Client: An isoleucine on a helix stands out in this site, with acidic residues nearby and a strand edge beyond. The target is an endonuclease domain-containing protein from Alphaproteobacteria, and the binder is a nanobody.

Target: MRAPDFIRDRAKQLRHGMTLAERLLWIMLRRNARGMHFRRQHPVGPFILDFYCAEARLCIEIDGPVHDEADRIGRDLRRSAWLEKEGIRILRFTPAEVEFRPAYVLATITQATTGS

Starting nanobody: QLQLVESGGGLVQPGGSLRLSCEASGFTISDYDVGWYRQAPGKQRELVAFIRISGKTYYADSVKGRFTISRDNAKNTVYLQMNSLRPEDTAIYYCAARNKPNHFIRNYWGKGTPVTVSS

Predicted starting complex, target first:
Amino acid sequence: MRAPDFIRDRAKQLRHGMTLAERLLWIMLRRNARGMHFRRQHPVGPFILDFYCAEARLCIEIDGPVHDEADRIGRDLRRSAWLEKEGIRILRFTPAEVEFRPAYVLATITQATTGS
Amino acid sequence: QLQLVESGGGLVQPGGSLRLSCEASGFTISDYDVGWYRQAPGKQRELVAFIRISGKTYYADSVKGRFTISRDNAKNTVYLQMNSLRPEDTAIYYCAARNKPNHFIRNYWGKGTPVTVSS
Repeated sequence: MRAPDFIRDRAKQLRHGMTLAERLLWIMLRRNARGMHFRRQHPVGPFILDFYCAEARLCIEIDGPVHDEADRIGRDLRRSAWLEKEGIRILRFTPAEVEFRPAYVLATITQATTGS
Repeated sequence: QLQLVESGGGLVQPGGSLRLSCEASGFTISDYDVGWYRQAPGKQRELVAFIRISGKTYYADSVKGRFTISRDNAKNTVYLQMNSLRPEDTAIYYCAARNKPNHFIRNYWGKGTPVTVSS
């Protein structure tokens, strides 16, 4: 049985708006910039990056539920390979890590932006 | 030295079978998500089959029911069993492993093994 229309509509909303974890991460990044400027919804090449710091060439992503479709898995690998070729590093956290371990997430990001 | 080495490719008639192997050296394959990809001349590289660390598998629609991905941790190897091969399966097949050391996405690619399906 197909998923109800409201479930499909919720998936679309997540693509157009910020989840709780994304909102929390954005607040953390704004409060703790330390001379590094993060952008939301930053276009680069054929992609739009959720959180990107040009000074560190660093993309931060919040990893959603894994989709079982091979096409989506393949697109994600091609995207990450393209970004890697462009010298953009990708940090990926789960929503739970952002929500329940924010100090750990911030420390990891800070270390990545300072090169230490 | 971290390496993925593919083997088992070759020339096969339509309807035939091949078993590709992807052996890891310098790291433990079961700590990685691993995929088989293929690229025909002039085309983009496409995912064929994927096995997660958990053992869950995924397949492209074009190969479902014909190809099977598996992992043998004792041999540090991931396999692709390809049955009922068709001329459109002709491509270079690549193995790729991915993990997230310290949350950074890292990908490793093999050099590829050619598969030709023709009469």

Consultant: Every structure and outcome here is a computer prediction, with no laboratory measurement behind it. Numbering runs sequentially along each chain, not by an antibody scheme. At the start, the nanobody's CDR2 covers that isoleucine, target I73, while CDR3 pairs with the backbone of target I90 and R92.

Client: Binder F50 and Y58 touch target I73, and Y58 hydrogen-bonds to target D68. Binder R98 salt-bridges target D76 and contacts L77 and S80, but lies near target R92. True or false: F50Y/Y58N/R98Q is predicted to outperform the start.

Consultant: True, and it becomes the best design so far. Y50 and N58 touch target I73, N58 bonds to the D68 backbone, and Q98 keeps only L77. Removing arginine may ease repulsion from target R92, but binder K100 now approaches that charge, and no mutation can be credited alone.

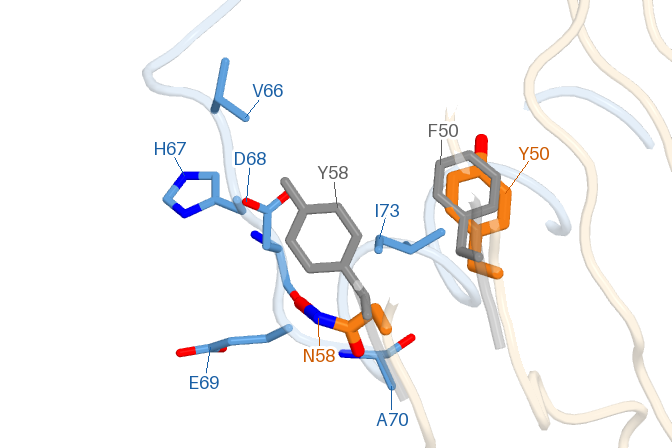
Y58N and F50Y near target D68 and I73, with old side chains gray, new ones orange and target residues blue. The close-ups each come from a single predicted structure, whose polar contacts are dashed; only those that persist from model to model count as bonds in the text.

Client: Binder R52 salt-bridges target D68 and bonds to the H67 backbone. In CDR3, H103 hydrogen-bonds to target R92 and Y104, while F104 rests against target R89, L91 and A112. Tell me plainly whether R52Y/H103A/F104Y helps or harms predicted binding.

Consultant: It harms it greatly. No reliable arrangement of the complex emerges, so blaming the loss of polar anchors in both loops is only an inference.

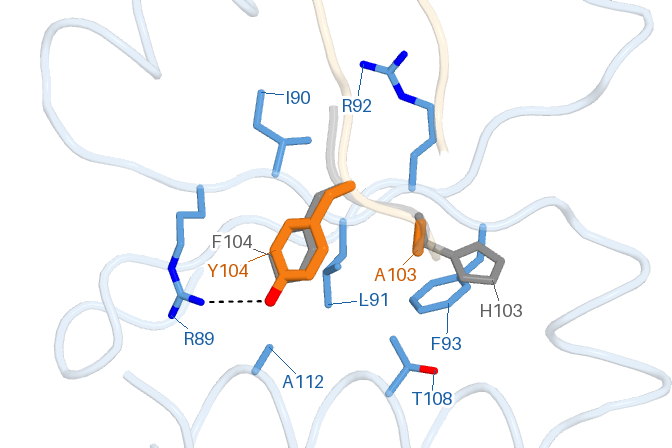
H103A and F104Y beside target L91, R92 and F93.

Client: Binder Y50 touches target I73, and N58 contacts target D68 and I73. Is the Y50F/N58V mutant expected to bind worse?

Consultant: No, better, and both mutations carry forward. F50 stays on target I73, and V58 nestles against D68, E69, A70 and I73, though binder W109 leaves target A81. A less polar pair probably suits this patch.

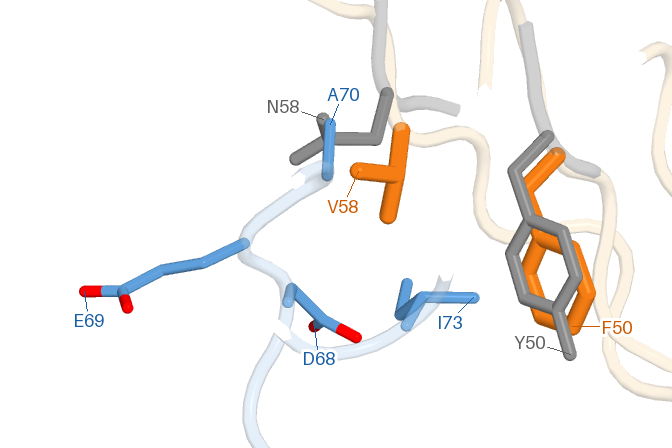
N58V and Y50F beside target D68, E69, A70 and I73.

Client: Binder H103 lies against target F93 and Y104, and N107, also in CDR3, hydrogen-bonds to target S80 and E84. True or false: H103K/N107H is predicted to beat the best design so far.

Consultant: False, it falls far behind. K103 only grazes target I90, L91 and R92, and H107 scarcely reaches target S80. The pair seems to give up hydrogen bonds to both strand and helix.

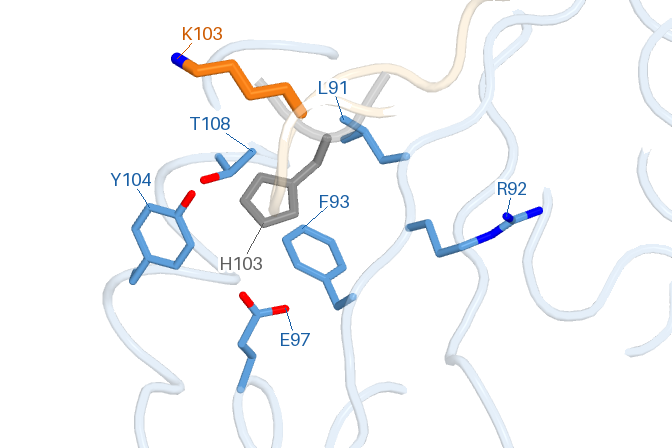
H103K near target R92, F93 and Y104.

Client: Binder V58 sits against target D68, E69, A70 and I73. Does V58Q help or harm modelled binding?

Consultant: It harms it badly. Q58 just brushes target A70, and binder K56 loses its packing against target D68. A long, flexible polar chain apparently cannot reproduce valine's compact fit.

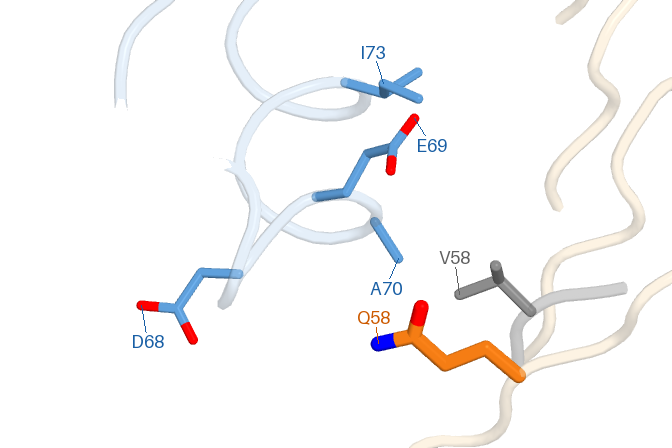
V58Q beside target D68, E69, A70 and I73.

Client: Binder R52, in CDR2, holds target D68 and the H67 backbone. Is R52W predicted to bind worse?

Consultant: Yes, worse. W52 leans on target D68 and I73, while binder V58 loses target A70 and I73. The bulky ring cannot form a salt bridge and may also displace its neighbor.

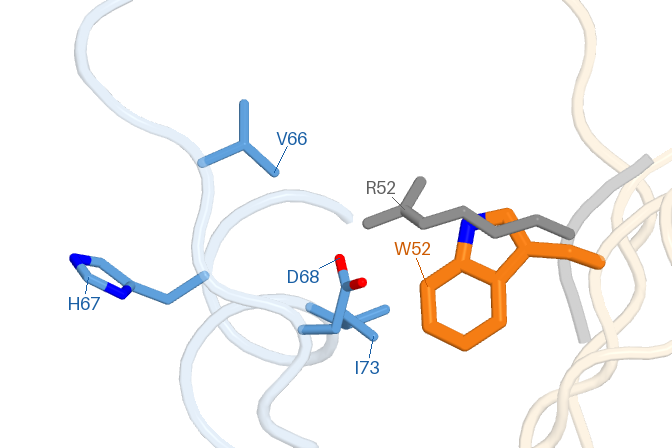
R52W near target H67, D68 and I73.

Client: Binder R52 pairs with target D68, V58 covers the target patch around A70, and F104 meets target R89, L91 and A112. True or false: R52K/V58Y/F104Y should improve predicted binding.

Consultant: False, it does far worse. Y58 retains target E69, A70 and I73, and binder Y104 adds a hydrogen bond to target R89. However, K52 misses target D68 and sits near the positive R72. Positive charge alone may be insufficient at 52, though the three mutations cannot be separated.

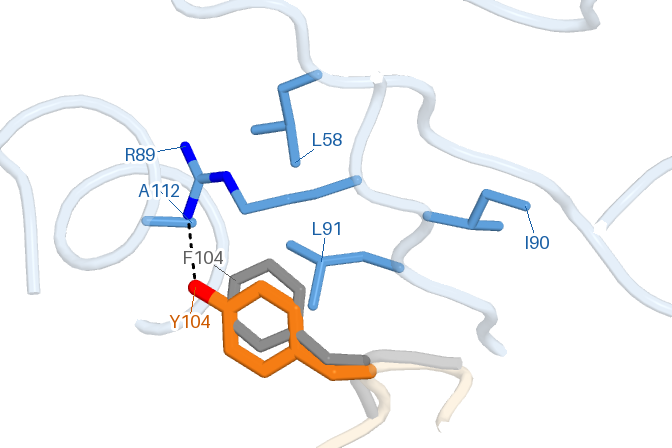
F104Y beside target R89, L91 and A112.

Client: Binder F50 touches target I73, R106 hardly reaches target E84, and N107 bonds to target S80 and E84. Plainly, is F50V/R106Y/N107W expected to help or harm?

Consultant: Harm. V50 still meets target I73, Y106 finds no lasting partner, and W107 lies on target D76, L77 and S80 without hydrogen bonds. Binder R52 abandons target H67 and D68, joining K56 in salt bridges to target E69. The new contacts probably fail to repay the lost ones.

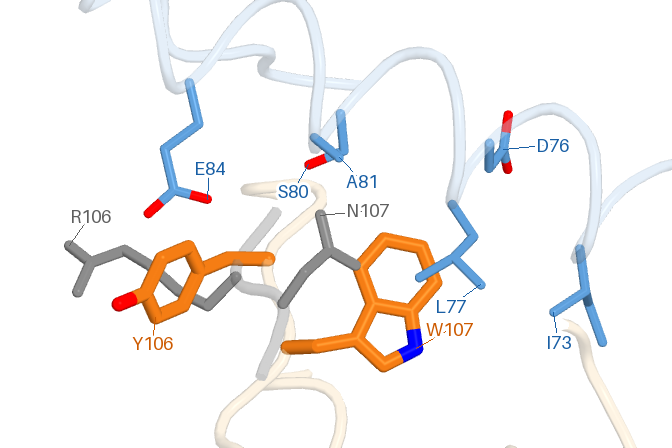
N107W and R106Y near target D76, L77, S80 and E84.

Client: Binder V58 fits against target A70 and I73, and H103 against target F93 and Y104. Is V58K/H103F going to bind worse in the predictions?

Consultant: Yes, far worse. The nanobody cannot be placed with confidence, so no contacts explain it. Lysine may fit valine's spot poorly, and phenylalanine lacks histidine's hydrogen-bonding nitrogens.

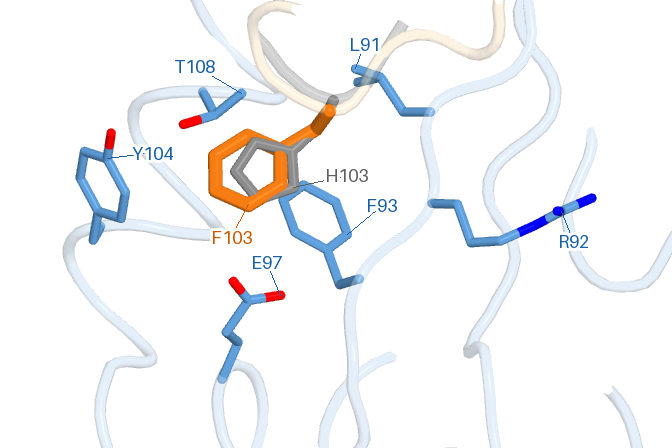
H103F near target R92, F93 and Y104.

Client: Binder F104 contacts target R89, L91 and A112, while N107 bonds to target S80 and E84. True or false: F104Y/N107H is predicted to outperform the best design so far.

Consultant: False, it underperforms. Binder Y104 keeps those contacts and bonds to target R89. H107 touches target L77 and bonds to E84, but loses S80. Either that loss or a hydroxyl on a largely nonpolar patch could be responsible.

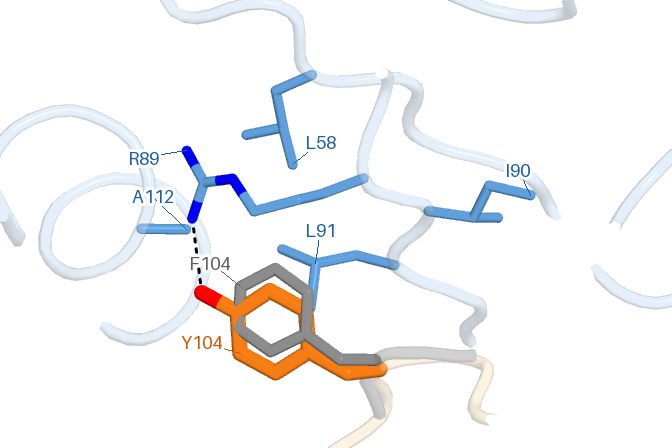
F104Y among target L58, R89, L91 and A112.

Client: Binder R52 bonds to target H67 and D68. Tell me whether R52V helps or harms computed binding.

Consultant: It harms it severely. V52 merely skims target I73, and binder K56 stops packing against target D68. Binder F50 and Q98 also replace W109 on target L77, suggesting that arginine's long reach helps position the whole interface.

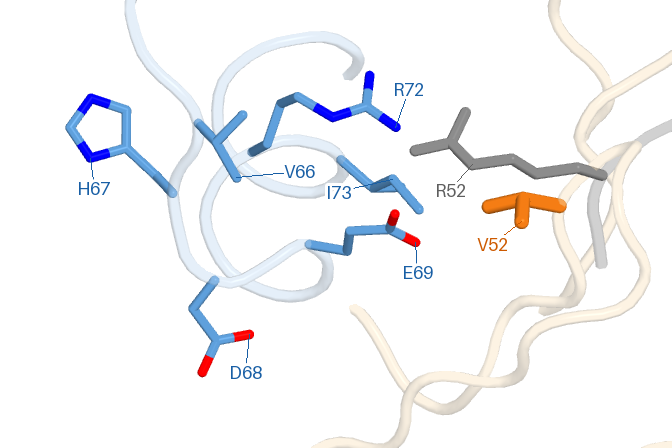
R52V near target H67, D68 and I73.

Client: Binder F50 touches only target I73. Is F50I expected to bind worse?

Consultant: Yes, worse. I50 keeps that contact, but binder V58 loses target E69. A broad ring may cover the target's isoleucine better than a branched chain does, though the contacts say little.

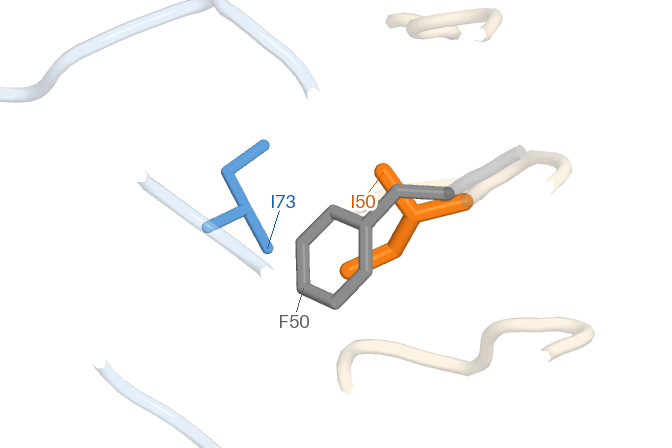
F50I beside target I73.

Client: Binder V58 touches target D68, E69, A70 and I73, and H103 engages target R92, F93 and Y104. True or false: V58T/H103G comes out ahead in predicted binding.

Consultant: False, it comes out behind. T58 keeps most of the packing and bonds to the target D68 backbone. G103 retains only the backbone bond to target R92. The missing ring is a plausible cost, but threonine's polarity may contribute.

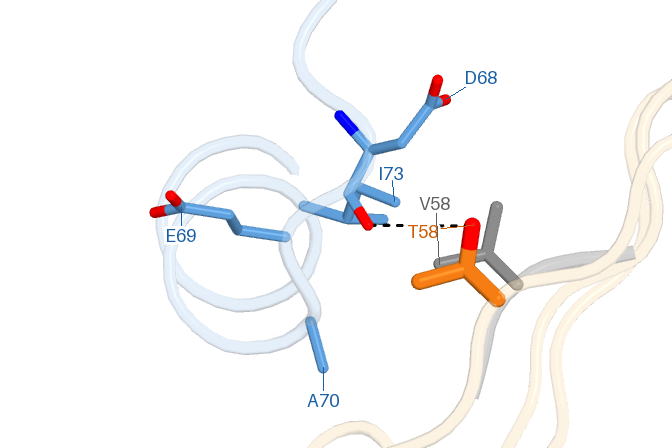
V58T beside target D68, E69, A70 and I73.

Client: Binder F104 rests on target R89, L91 and A112. Does F104W help or harm, as modelled?

Consultant: It harms. W104 keeps all three and adds target L58 and I90, so lost packing is not the explanation. Its bulk may strain the neighboring backbone pairing.

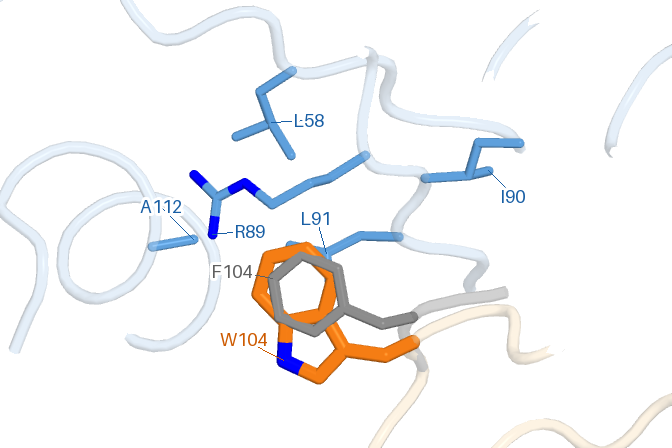
F104W among target L58, R89, I90, L91 and A112.

Client: From that same phenylalanine on target R89, L91 and A112, is F104L predicted to bind worse?

Consultant: No, better, making it the best design so far. L104 touches only target L91, while binder H103 gains target T108. A smaller nonpolar side chain may let CDR3 settle more comfortably along the strand.

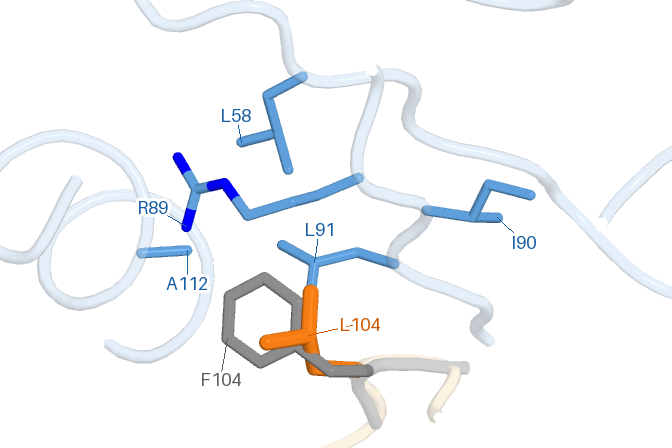
F104L beside target R89, L91 and A112.

Client: Binder H103 now contacts target R92, F93, Y104 and T108, and L104 touches target L91. True or false: H103P/L104I is expected to do better.

Consultant: False, it does much worse. I104 stays on target L91. P103 touches target L91 and T108 and keeps a backbone bond to R92, but loses F93 and Y104. That again suggests histidine's ring matters, although isoleucine's effect is not isolated.

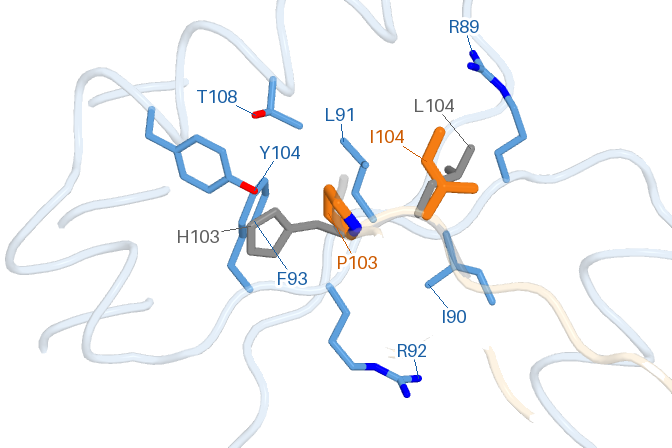
H103P and L104I near target L91, R92, F93 and T108.

Client: Binder K56, in CDR2, salt-bridges target D68, L104 touches target L91, and N107 bonds to target S80. Plainly, does K56N/L104W/N107K help or harm predicted binding?

Consultant: It harms it greatly, leaving no trustworthy structure to inspect. Tryptophan at 104 is already unfavorable alone, and replacing two polar partners probably compounds the problem.

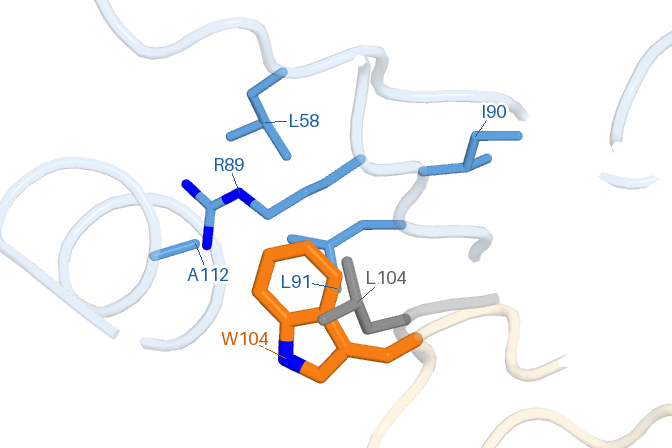
L104W near target L58, R89 and L91.

Client: Which design is best overall?

Consultant: The one carrying Y58V/R98Q/F104L, with F50 as at the start. Its predicted binding is far better than the starting nanobody's, and the modelled interface is moderately confident.

Final nanobody: QLQLVESGGGLVQPGGSLRLSCEASGFTISDYDVGWYRQAPGKQRELVAFIRISGKTVYADSVKGRFTISRDNAKNTVYLQMNSLRPEDTAIYYCAAQNKPNHLIRNYWGKGTPVTVSS

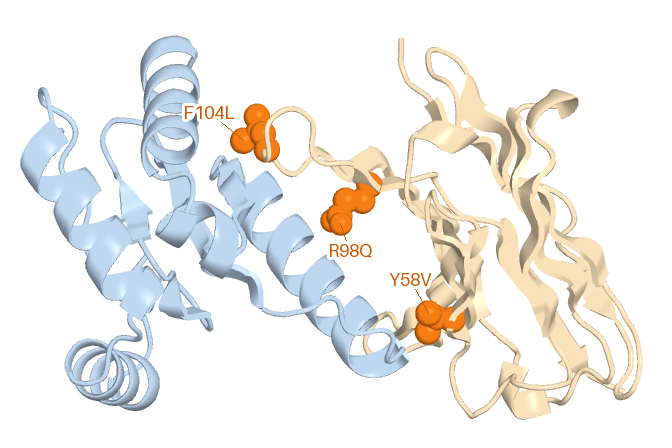
The whole final complex, target pale blue and binder pale orange, with Y58V/R98Q/F104L as orange spheres.

Client: What does this target want from a binder?

Consultant: The predictions favor two anchored loops. In CDR2, aromatic F50 and compact, nonpolar V58 cover target I73, while R52 and K56 pair with target D68. In CDR3, H103 and I105 bond backbone to backbone with target R92 and I90. Histidine also supplies a hydrogen-bonding ring for target Y104, and a modest leucine at binder position 104 suits target L91.

Between the loops, framework Y37 and W109 cover target L77, and small, polar N107 bonds to target S80. Support for N107, K56 and neutral Q98 comes only from combined mutations.

The predictions argue against replacing binder R52 or H103, putting long polar chains at 58, swapping the ring at 50 for a branched chain, or enlarging 104, even when the larger residue touches more of the target.